User: The target is an AraC effector-binding domain-containing protein.

Target sequence: MEIETISMPELVCIGLSVRGAWHELPEKVPAGWQRLFAATGDAEHFLEVSRKQPDGAYIEFLGFLASRKTEIPPGLERHVVAAGRYLRLVHEGPLAEIADGFARLHAHAAATGVRLGDLKLDFGYRRGLPDTPHELYVAVEQTPPALGGPAPGSSG

Starting minibinder: MKNVFLQTPYGLIQLIVKDGRIVKLIVLASSFPITPENVARYREALQRVLEEARRRGEEASDEELRRVLEELMEEDEAEYEAAEAQ

Predicted complex (target, then binder):
Amino acid sequence: MEIETISMPELVCIGLSVRGAWHELPEKVPAGWQRLFAATGDAEHFLEVSRKQPDGAYIEFLGFLASRKTEIPPGLERHVVAAGRYLRLVHEGPLAEIADGFARLHAHAAATGVRLGDLKLDFGYRRGLPDTPHELYVAVEQTPPALGGPAPGSSG
Amino acid sequence: MKNVFLQTPYGLIQLIVKDGRIVKLIVLASSFPITPENVARYREALQRVLEEARRRGEEASDEELRRVLEELMEEDEAEYEAAEAQ
């Protein structure tokens, strides 16, 4: 199983968001999937977009890849993930072990000096949430070009 | 091996390119049903863009590939909609 760095364009997704504290996610996320599956008749392949917020809460977007021309089913919304770079891993194990896959991505980043951000993508979900292969992505933190001075207080 | 992702208003397509050849084309999303004939046309047209750039001593930009793909998908989406109306 190879870990690779990959550039992704902007991703257009359709689905719904679930917001909660870490201890609320074990109930809210499965309920979110049930709502999503009920609202999508034809979609077969789903993803989870996960962001950790500054206040410690999580926003979990559950949905499917789409395009700007795709019709939005009632009760769902469009979500756009900005273009960026990611570490990528194919997870062949059961869903219960997906966290181990993300841990491997973090370990690889530490070993190779790559800084990671708070955005995670998890592709491979199917209706009923069976054990299927997943592609796991963790955003690489963009380092802006160095500026000619310190960041503070140089207002004009 | 090189992964190229092409996002258009009509869909998202991943190319896997090796030695200047498209070895795989994956439709990740589309606003209309994509047929095997559509896929074959996209692969062929995008392969020609890669070959043309190489003839100039260049690599095709993702934006050039994306623009070609967008035009093809726009045509196919229009044909799909016309067929649905009949």

All structures here, and all judgments of whether an edit strengthens, weakens or preserves binding, are computed rather than measured.

Binder Gln7, in the first strand, rests against target Pro9. Is Q7E expected to be affinity-enhancing or affinity-reducing?

Expert: Expected to be strongly reducing. The variant cannot be placed reliably on the target, so there are no new contacts to read. Glutamate is about the size of glutamine, which suggests that its charge or altered hydrogen bonding is the difficulty in this setting. The starting design remains the parent sequence.

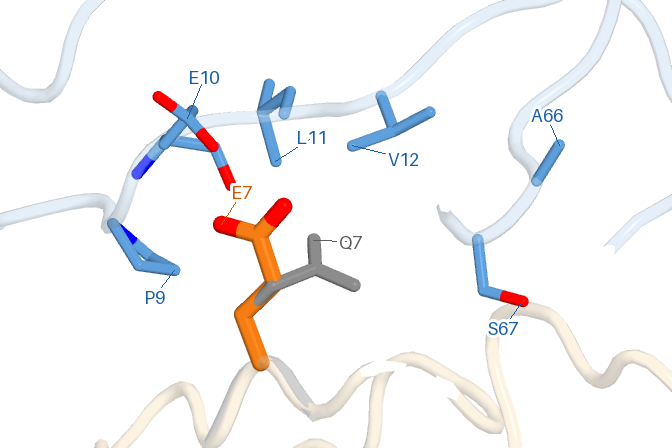
Q7E overlaid on the parent's pose near target Pro9, Val12, Ala66 and Ser67, with the old side chain gray, the new one orange and target residues blue. In every panel, a dashed line is a polar contact in that particular model; some don't hold up in repeat predictions, and the text doesn't count them.

User: Binder Arg54, in the first helix, has no consistent contact with the target. Characterise the effect of R54E on binding.

Expert: Unfavourable: predicted binding suffers, and no dependable bound arrangement emerges. The contacts do not explain this, though the charge reversal might disturb the helix or the binder's overall electrostatics. Arg54 stays.

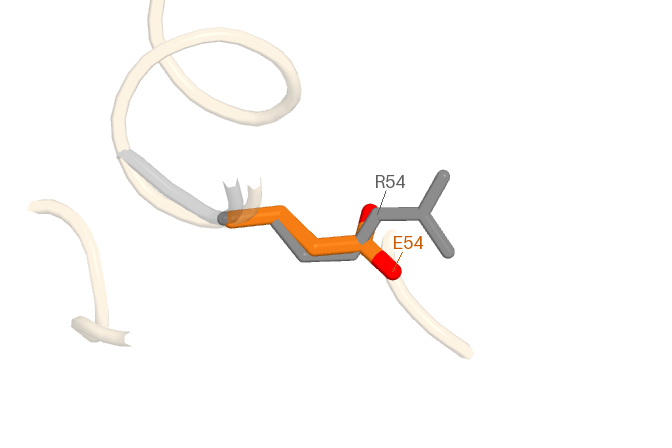
R54E overlaid on the parent's pose, with no target residue near enough to draw.

User: Binder Tyr10, in the loop after the first strand, lies against target Lys69. If Y10E were made, would binding suffer?

Expert: No, binding is predicted to improve. The new glutamate forms a salt bridge with target Lys69, and binder Glu77 in the second helix gains one with the same lysine. Pairing that positive charge with carboxylates seems worth more than laying an aromatic ring beside it. Y10E joins the parent sequence.

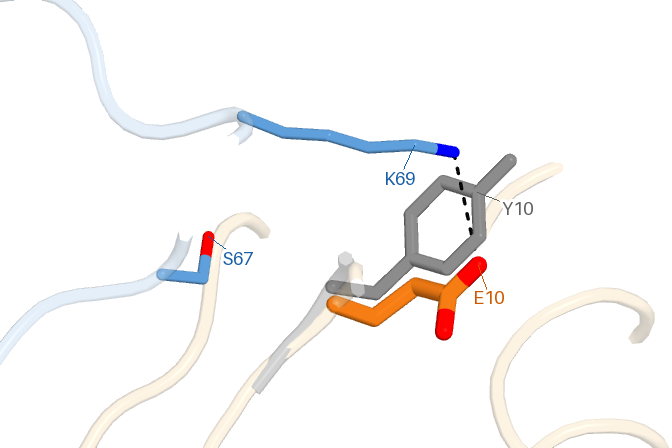
Y10E with target Ser67 and Lys69.

User: With Y10E in place, binder Gln7 still rests on target Pro9. Is Q7E expected to enhance or reduce affinity here?

Expert: Expected to reduce it sharply. Binder Glu7 only grazes target Ser67, and the backbone of binder Pro9 loses its hydrogen bond to that serine. Binder Lys24 now pairs with target Glu135, and binder Leu28 meets target His45. Together these changes suggest that the binder shifts into a less favourable position. The edit is dropped.

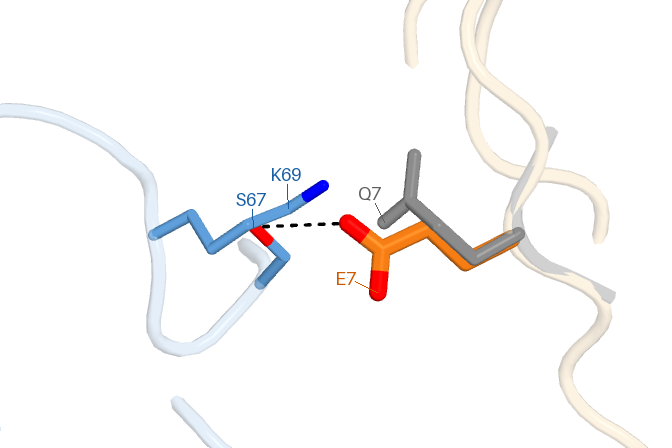
Q7E near target Ser67 and Lys69, with the parent binder overlaid on the variant's pose.

User: Binder Leu28, in the third strand, sits against target Leu65. Characterise the effect of L28E on binding.

Expert: Very unfavourable: modelled binding falls steeply, and the variant finds no convincing placement. A carboxylate is costly to pull out of water and is probably a poor substitute in a contact between two leucines. The parent sequence keeps Leu28.

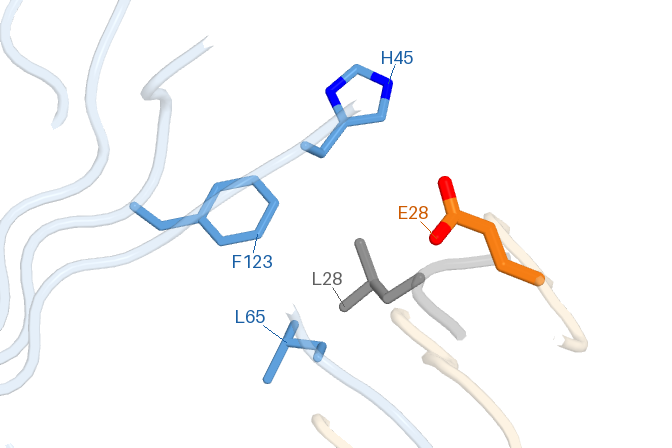
L28E overlaid on the parent's pose, with target His45, Leu65 and Phe123.

User: Binder Glu10 makes a salt bridge from its loop to target Lys69. If E10K were made, would binding suffer?

Expert: Yes, predicted binding would suffer badly. The complex becomes too uncertain to assign contacts. The likely cause is that an attractive pair turns into two neighbouring positive charges. The binder retains Glu10.

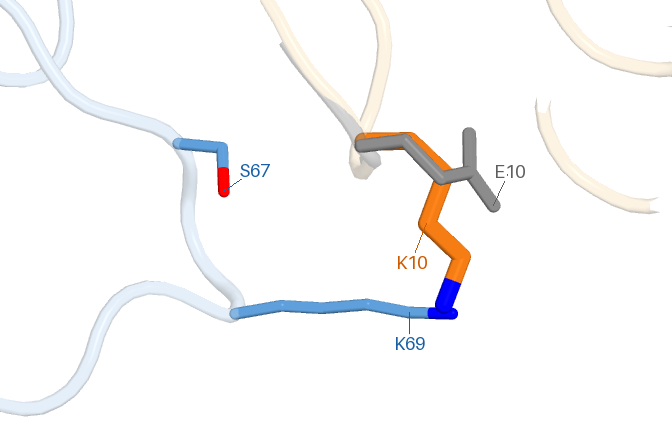
E10K overlaid on the parent's pose beside target Ser67 and Lys69.

User: Binder Ala29, in the third strand, nestles against target Leu65 and Ala66. Is A29V expected to be affinity-enhancing or affinity-reducing?

Expert: Expected to be greatly reducing, with no trustworthy bound structure. Valine is still nonpolar, but it branches close to the backbone and may hold the strand away from a surface that alanine's methyl group fits closely. Ala29 is kept.

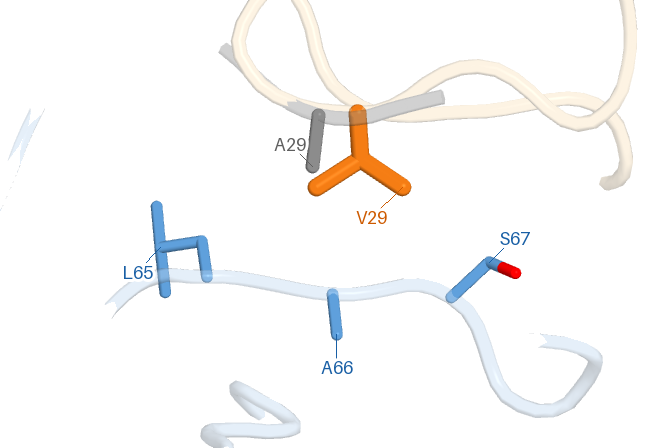
A29V with target Leu65, Ala66 and Ser67.

User: Back at binder Leu28 and its contact with target Leu65, characterise the effect of L28M.

Expert: Unfavourable: computed binding weakens, though less than with glutamate. Methionine keeps the contact with target Leu65 and also reaches target Phe123, so the contacts alone do not account for the loss. Its flexible chain may fit less snugly than branched leucine, or cost more to hold still. The parent sequence is unchanged.

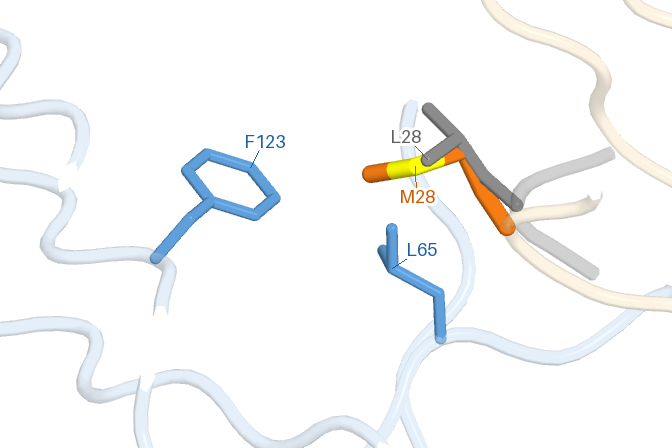
L28M with target Leu65 and Phe123.

User: E10H replaces the binder's loop glutamate that pairs with target Lys69. If it were made, would binding suffer?

Expert: Yes, the predicted loss is large, and the binder has no well-defined position. Mostly neutral histidine cannot replace the salt bridge. Since tyrosine also lacks that bridge yet supports a modelled interface, histidine may additionally pack less well along the lysine. The edit is set aside.

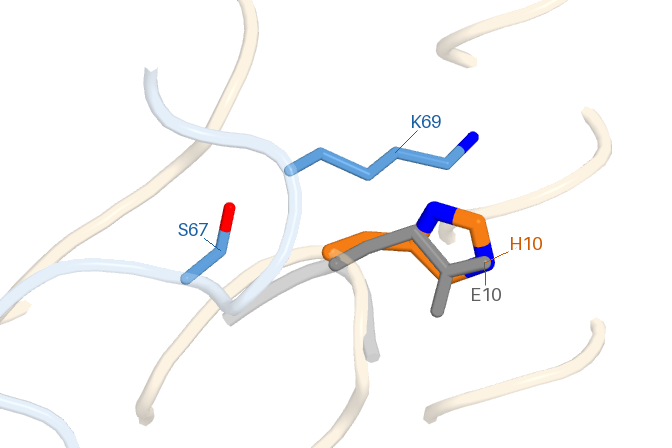
E10H with target Ser67 and Lys69.

User: Binder Gln14, in the second strand, only brushes target Arg88. Is Q14R expected to enhance or reduce affinity?

Expert: Expected to enhance it. The longer arginine forms a salt bridge with target Glu135, which apparently outweighs having the positive target Arg88 close by. In the binder's loop, Pro9 gains a backbone-to-backbone hydrogen bond with target Lys69, and binder Glu10 settles against that lysine. The parent sequence now carries Y10E+Q14R.

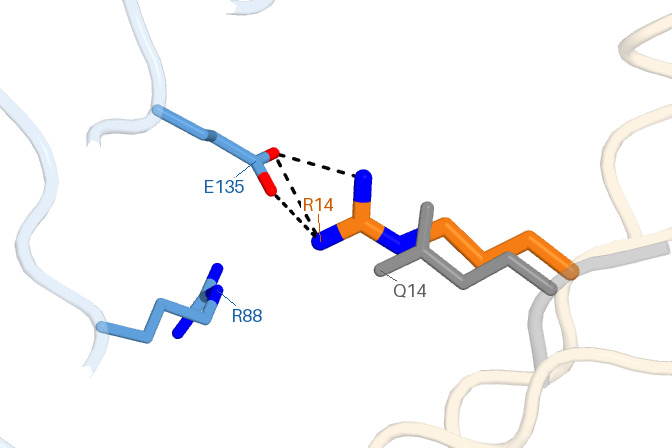
Q14R with target Arg88 and Glu135.

User: Binder Gly11, at the start of the second strand, makes glancing contact with target Ser67. Characterise the effect of G11Y on binding.

Expert: Strongly unfavourable in the prediction, which yields no reliable complex. There may be no room for a tyrosine ring here, or the adjoining turn may need backbone angles that glycine adopts most easily. Gly11 stays.

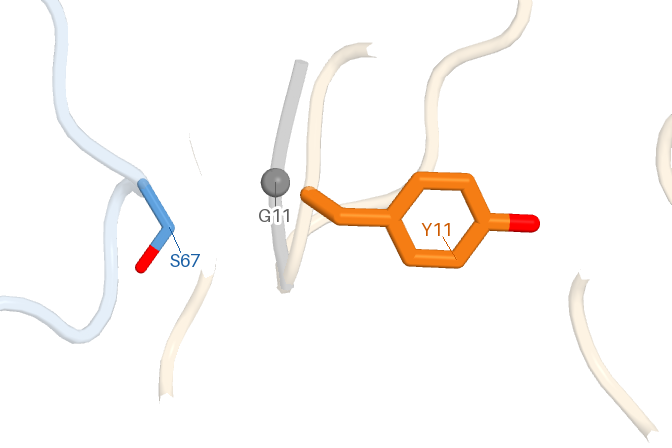
G11Y beside target Ser67.

User: Binder Arg14 reaches from the second strand to target Glu135, close to target Arg88. If R14P were made, would binding suffer?

Expert: Yes, modelled binding would suffer severely, leaving the binder's placement unresolved. Proline cannot form the salt bridge, and its ring restricts the backbone and removes an amide hydrogen, so it probably distorts the strand as well. The parent sequence keeps Arg14.

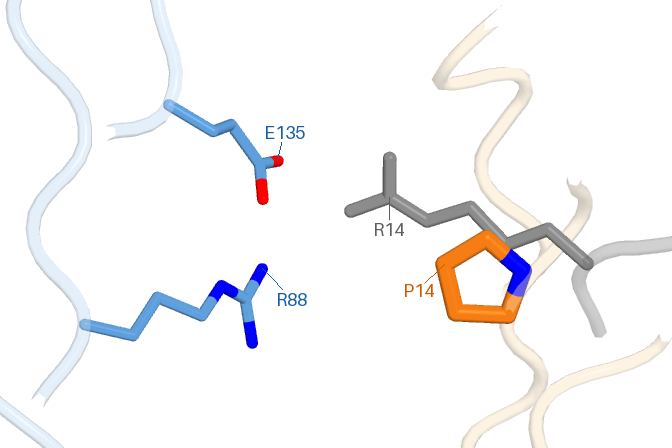
R14P with target Arg88 and Glu135.

User: In the Y10E+Q14R parent sequence, binder Gln7 lies on target Pro9 and hydrogen-bonds to the backbone of target Val12 and Ala66. Is Q7E expected to enhance or reduce affinity here?

Expert: Expected to enhance it. Binder Glu7 stays against target Pro9 and forms a salt bridge with target Arg68. Binder Pro9 trades its hydrogen bonds with target Ser67 and Lys69 for a backbone hydrogen bond and packing with that arginine, while binder Glu77 comes to rest on target Lys69.

This variant differs from the previous Q7E variant only by Q14R. Plausibly, the bridge from binder Arg14 steadies the complex so that the glutamate can use target Arg68 instead of slipping away. The parent sequence becomes Q7E+Y10E+Q14R.

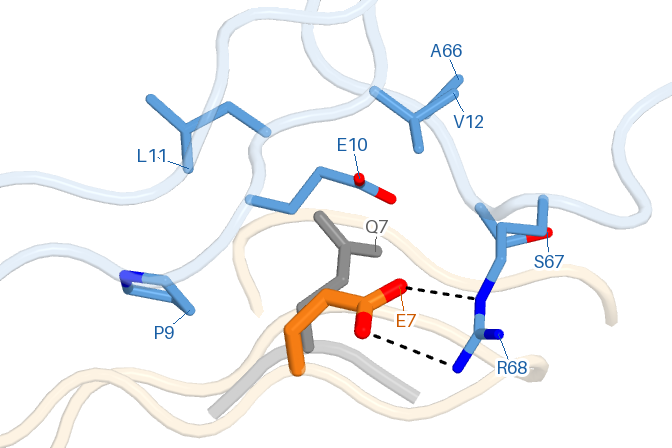
Q7E with target Pro9, Val12, Ala66, Ser67 and Arg68.

User: Binder Ala29 still touches target Leu65 and Ala66 from the third strand. Characterise the effect of A29S.

Expert: Very unfavourable: predicted binding drops a long way. Serine keeps both contacts and even adds a hydrogen bond to the backbone of target Ala66. However, binder Pro9 no longer lies against target Arg68, and binder Glu7 ends up near the similarly charged target Glu10. Taken with the valine result, this suggests that even a little extra bulk here, polar or not, upsets the fit. Ala29 remains.

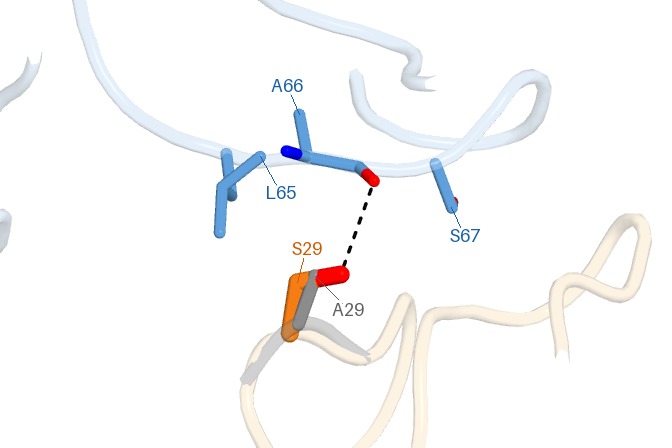
A29S with target Leu65, Ala66 and Ser67.

User: Binder Glu77, in the second helix, both leans on target Lys69 and forms a salt bridge with it. If E77L were made, would binding suffer?

Expert: Yes, binding is expected to suffer. Leucine hardly reaches the lysine. Binder Asn3 also loses its contact with target Ile6, and binder Pro9 loses both its hydrogen bond and its packing with target Arg68. The charge pair probably helps position the wider interface, so Glu77 is retained.

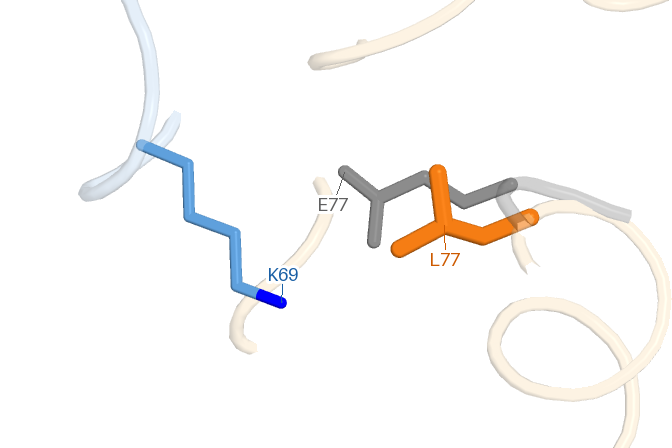
E77L beside target Lys69.

User: Binder Arg14 still pairs with target Glu135 next to target Arg88. Is R14E expected to be affinity-enhancing or affinity-reducing?

Expert: Expected to be heavily reducing. The glutamate makes no lasting contact with the target, even with Arg88 available there as a partner. It is shorter than arginine and is likely repelled by target Glu135. The edit is not carried forward.

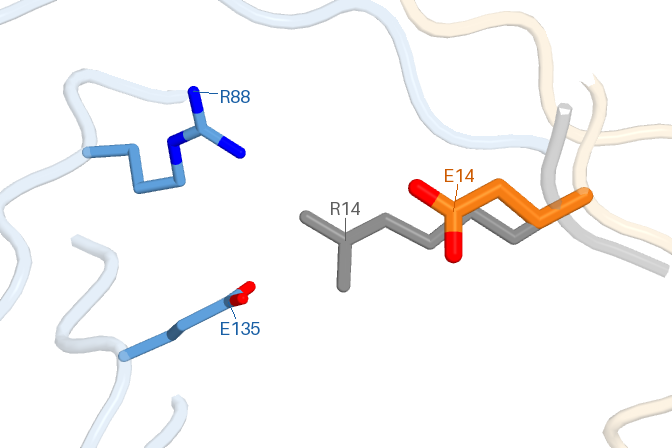
R14E with target Arg88 and Glu135.

User: Binder Glu10 forms its salt bridge with target Lys69. Characterise the effect of E10Y, which restores the starting loop residue.

Expert: Unfavourable: computed binding declines. Tyrosine lies against target Lys69 without pairing with its charge. Binder Glu77 stops packing against that lysine, and binder Pro9 gives up its hydrogen bond and packing with target Arg68. The glutamate therefore seems to help seat the whole loop, and it stays.

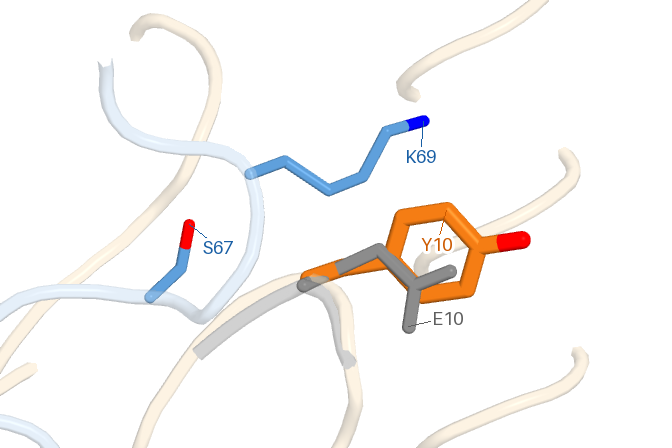
E10Y with target Ser67 and Lys69.

User: Which design comes out best overall?

Expert: The one carrying Q7E+Y10E+Q14R. It is predicted to bind far better than the starting design, and its interface is modelled with confidence.

Final sequence: MKNVFLETPEGLIRLIVKDGRIVKLIVLASSFPITPENVARYREALQRVLEEARRRGEEASDEELRRVLEELMEEDEAEYEAAEAQ

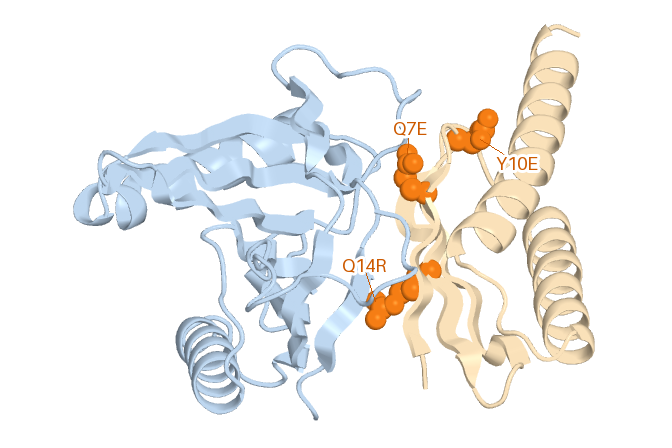
The whole final complex, with the target pale blue, the binder pale orange and the side chains changed by Q7E+Y10E+Q14R as orange spheres.

User: What does this target want from a binder?

Expert: The predictions favour complementary charges around a closely fitted nonpolar patch. Glutamates at binder positions 10 and 77 pair with target Lys69, and arginine at binder position 14 reaches target Glu135. Glutamate at binder position 7 adds a bridge to target Arg68, but it helps only in the variant that already has binder Arg14 and is very costly in those without it.

For packing, they favour leucine at binder position 28 against target Leu65, and a small alanine at position 29 against target Leu65 and Ala66. Other contacts in the final model are untested by edits. Binder Phe5 covers target Ile6, Met8 and Pro9, and binder Leu12 meets target Leu11 and Leu65. Binder Asn3 engages target Glu4 and Ile6, while binder Pro9 and Ser31 contact target Arg68 and Lys69 respectively.

On the binder, the predictions disfavour removing either acidic partner of target Lys69, placing proline or glutamate at position 14, enlarging Gly11 or Ala29, swapping Leu28 for glutamate or methionine, and reversing the charge of Arg54. An added contact is not enough to improve predicted binding, as L28M and A29S show: the new side chain also has to suit the way the rest of the binder sits.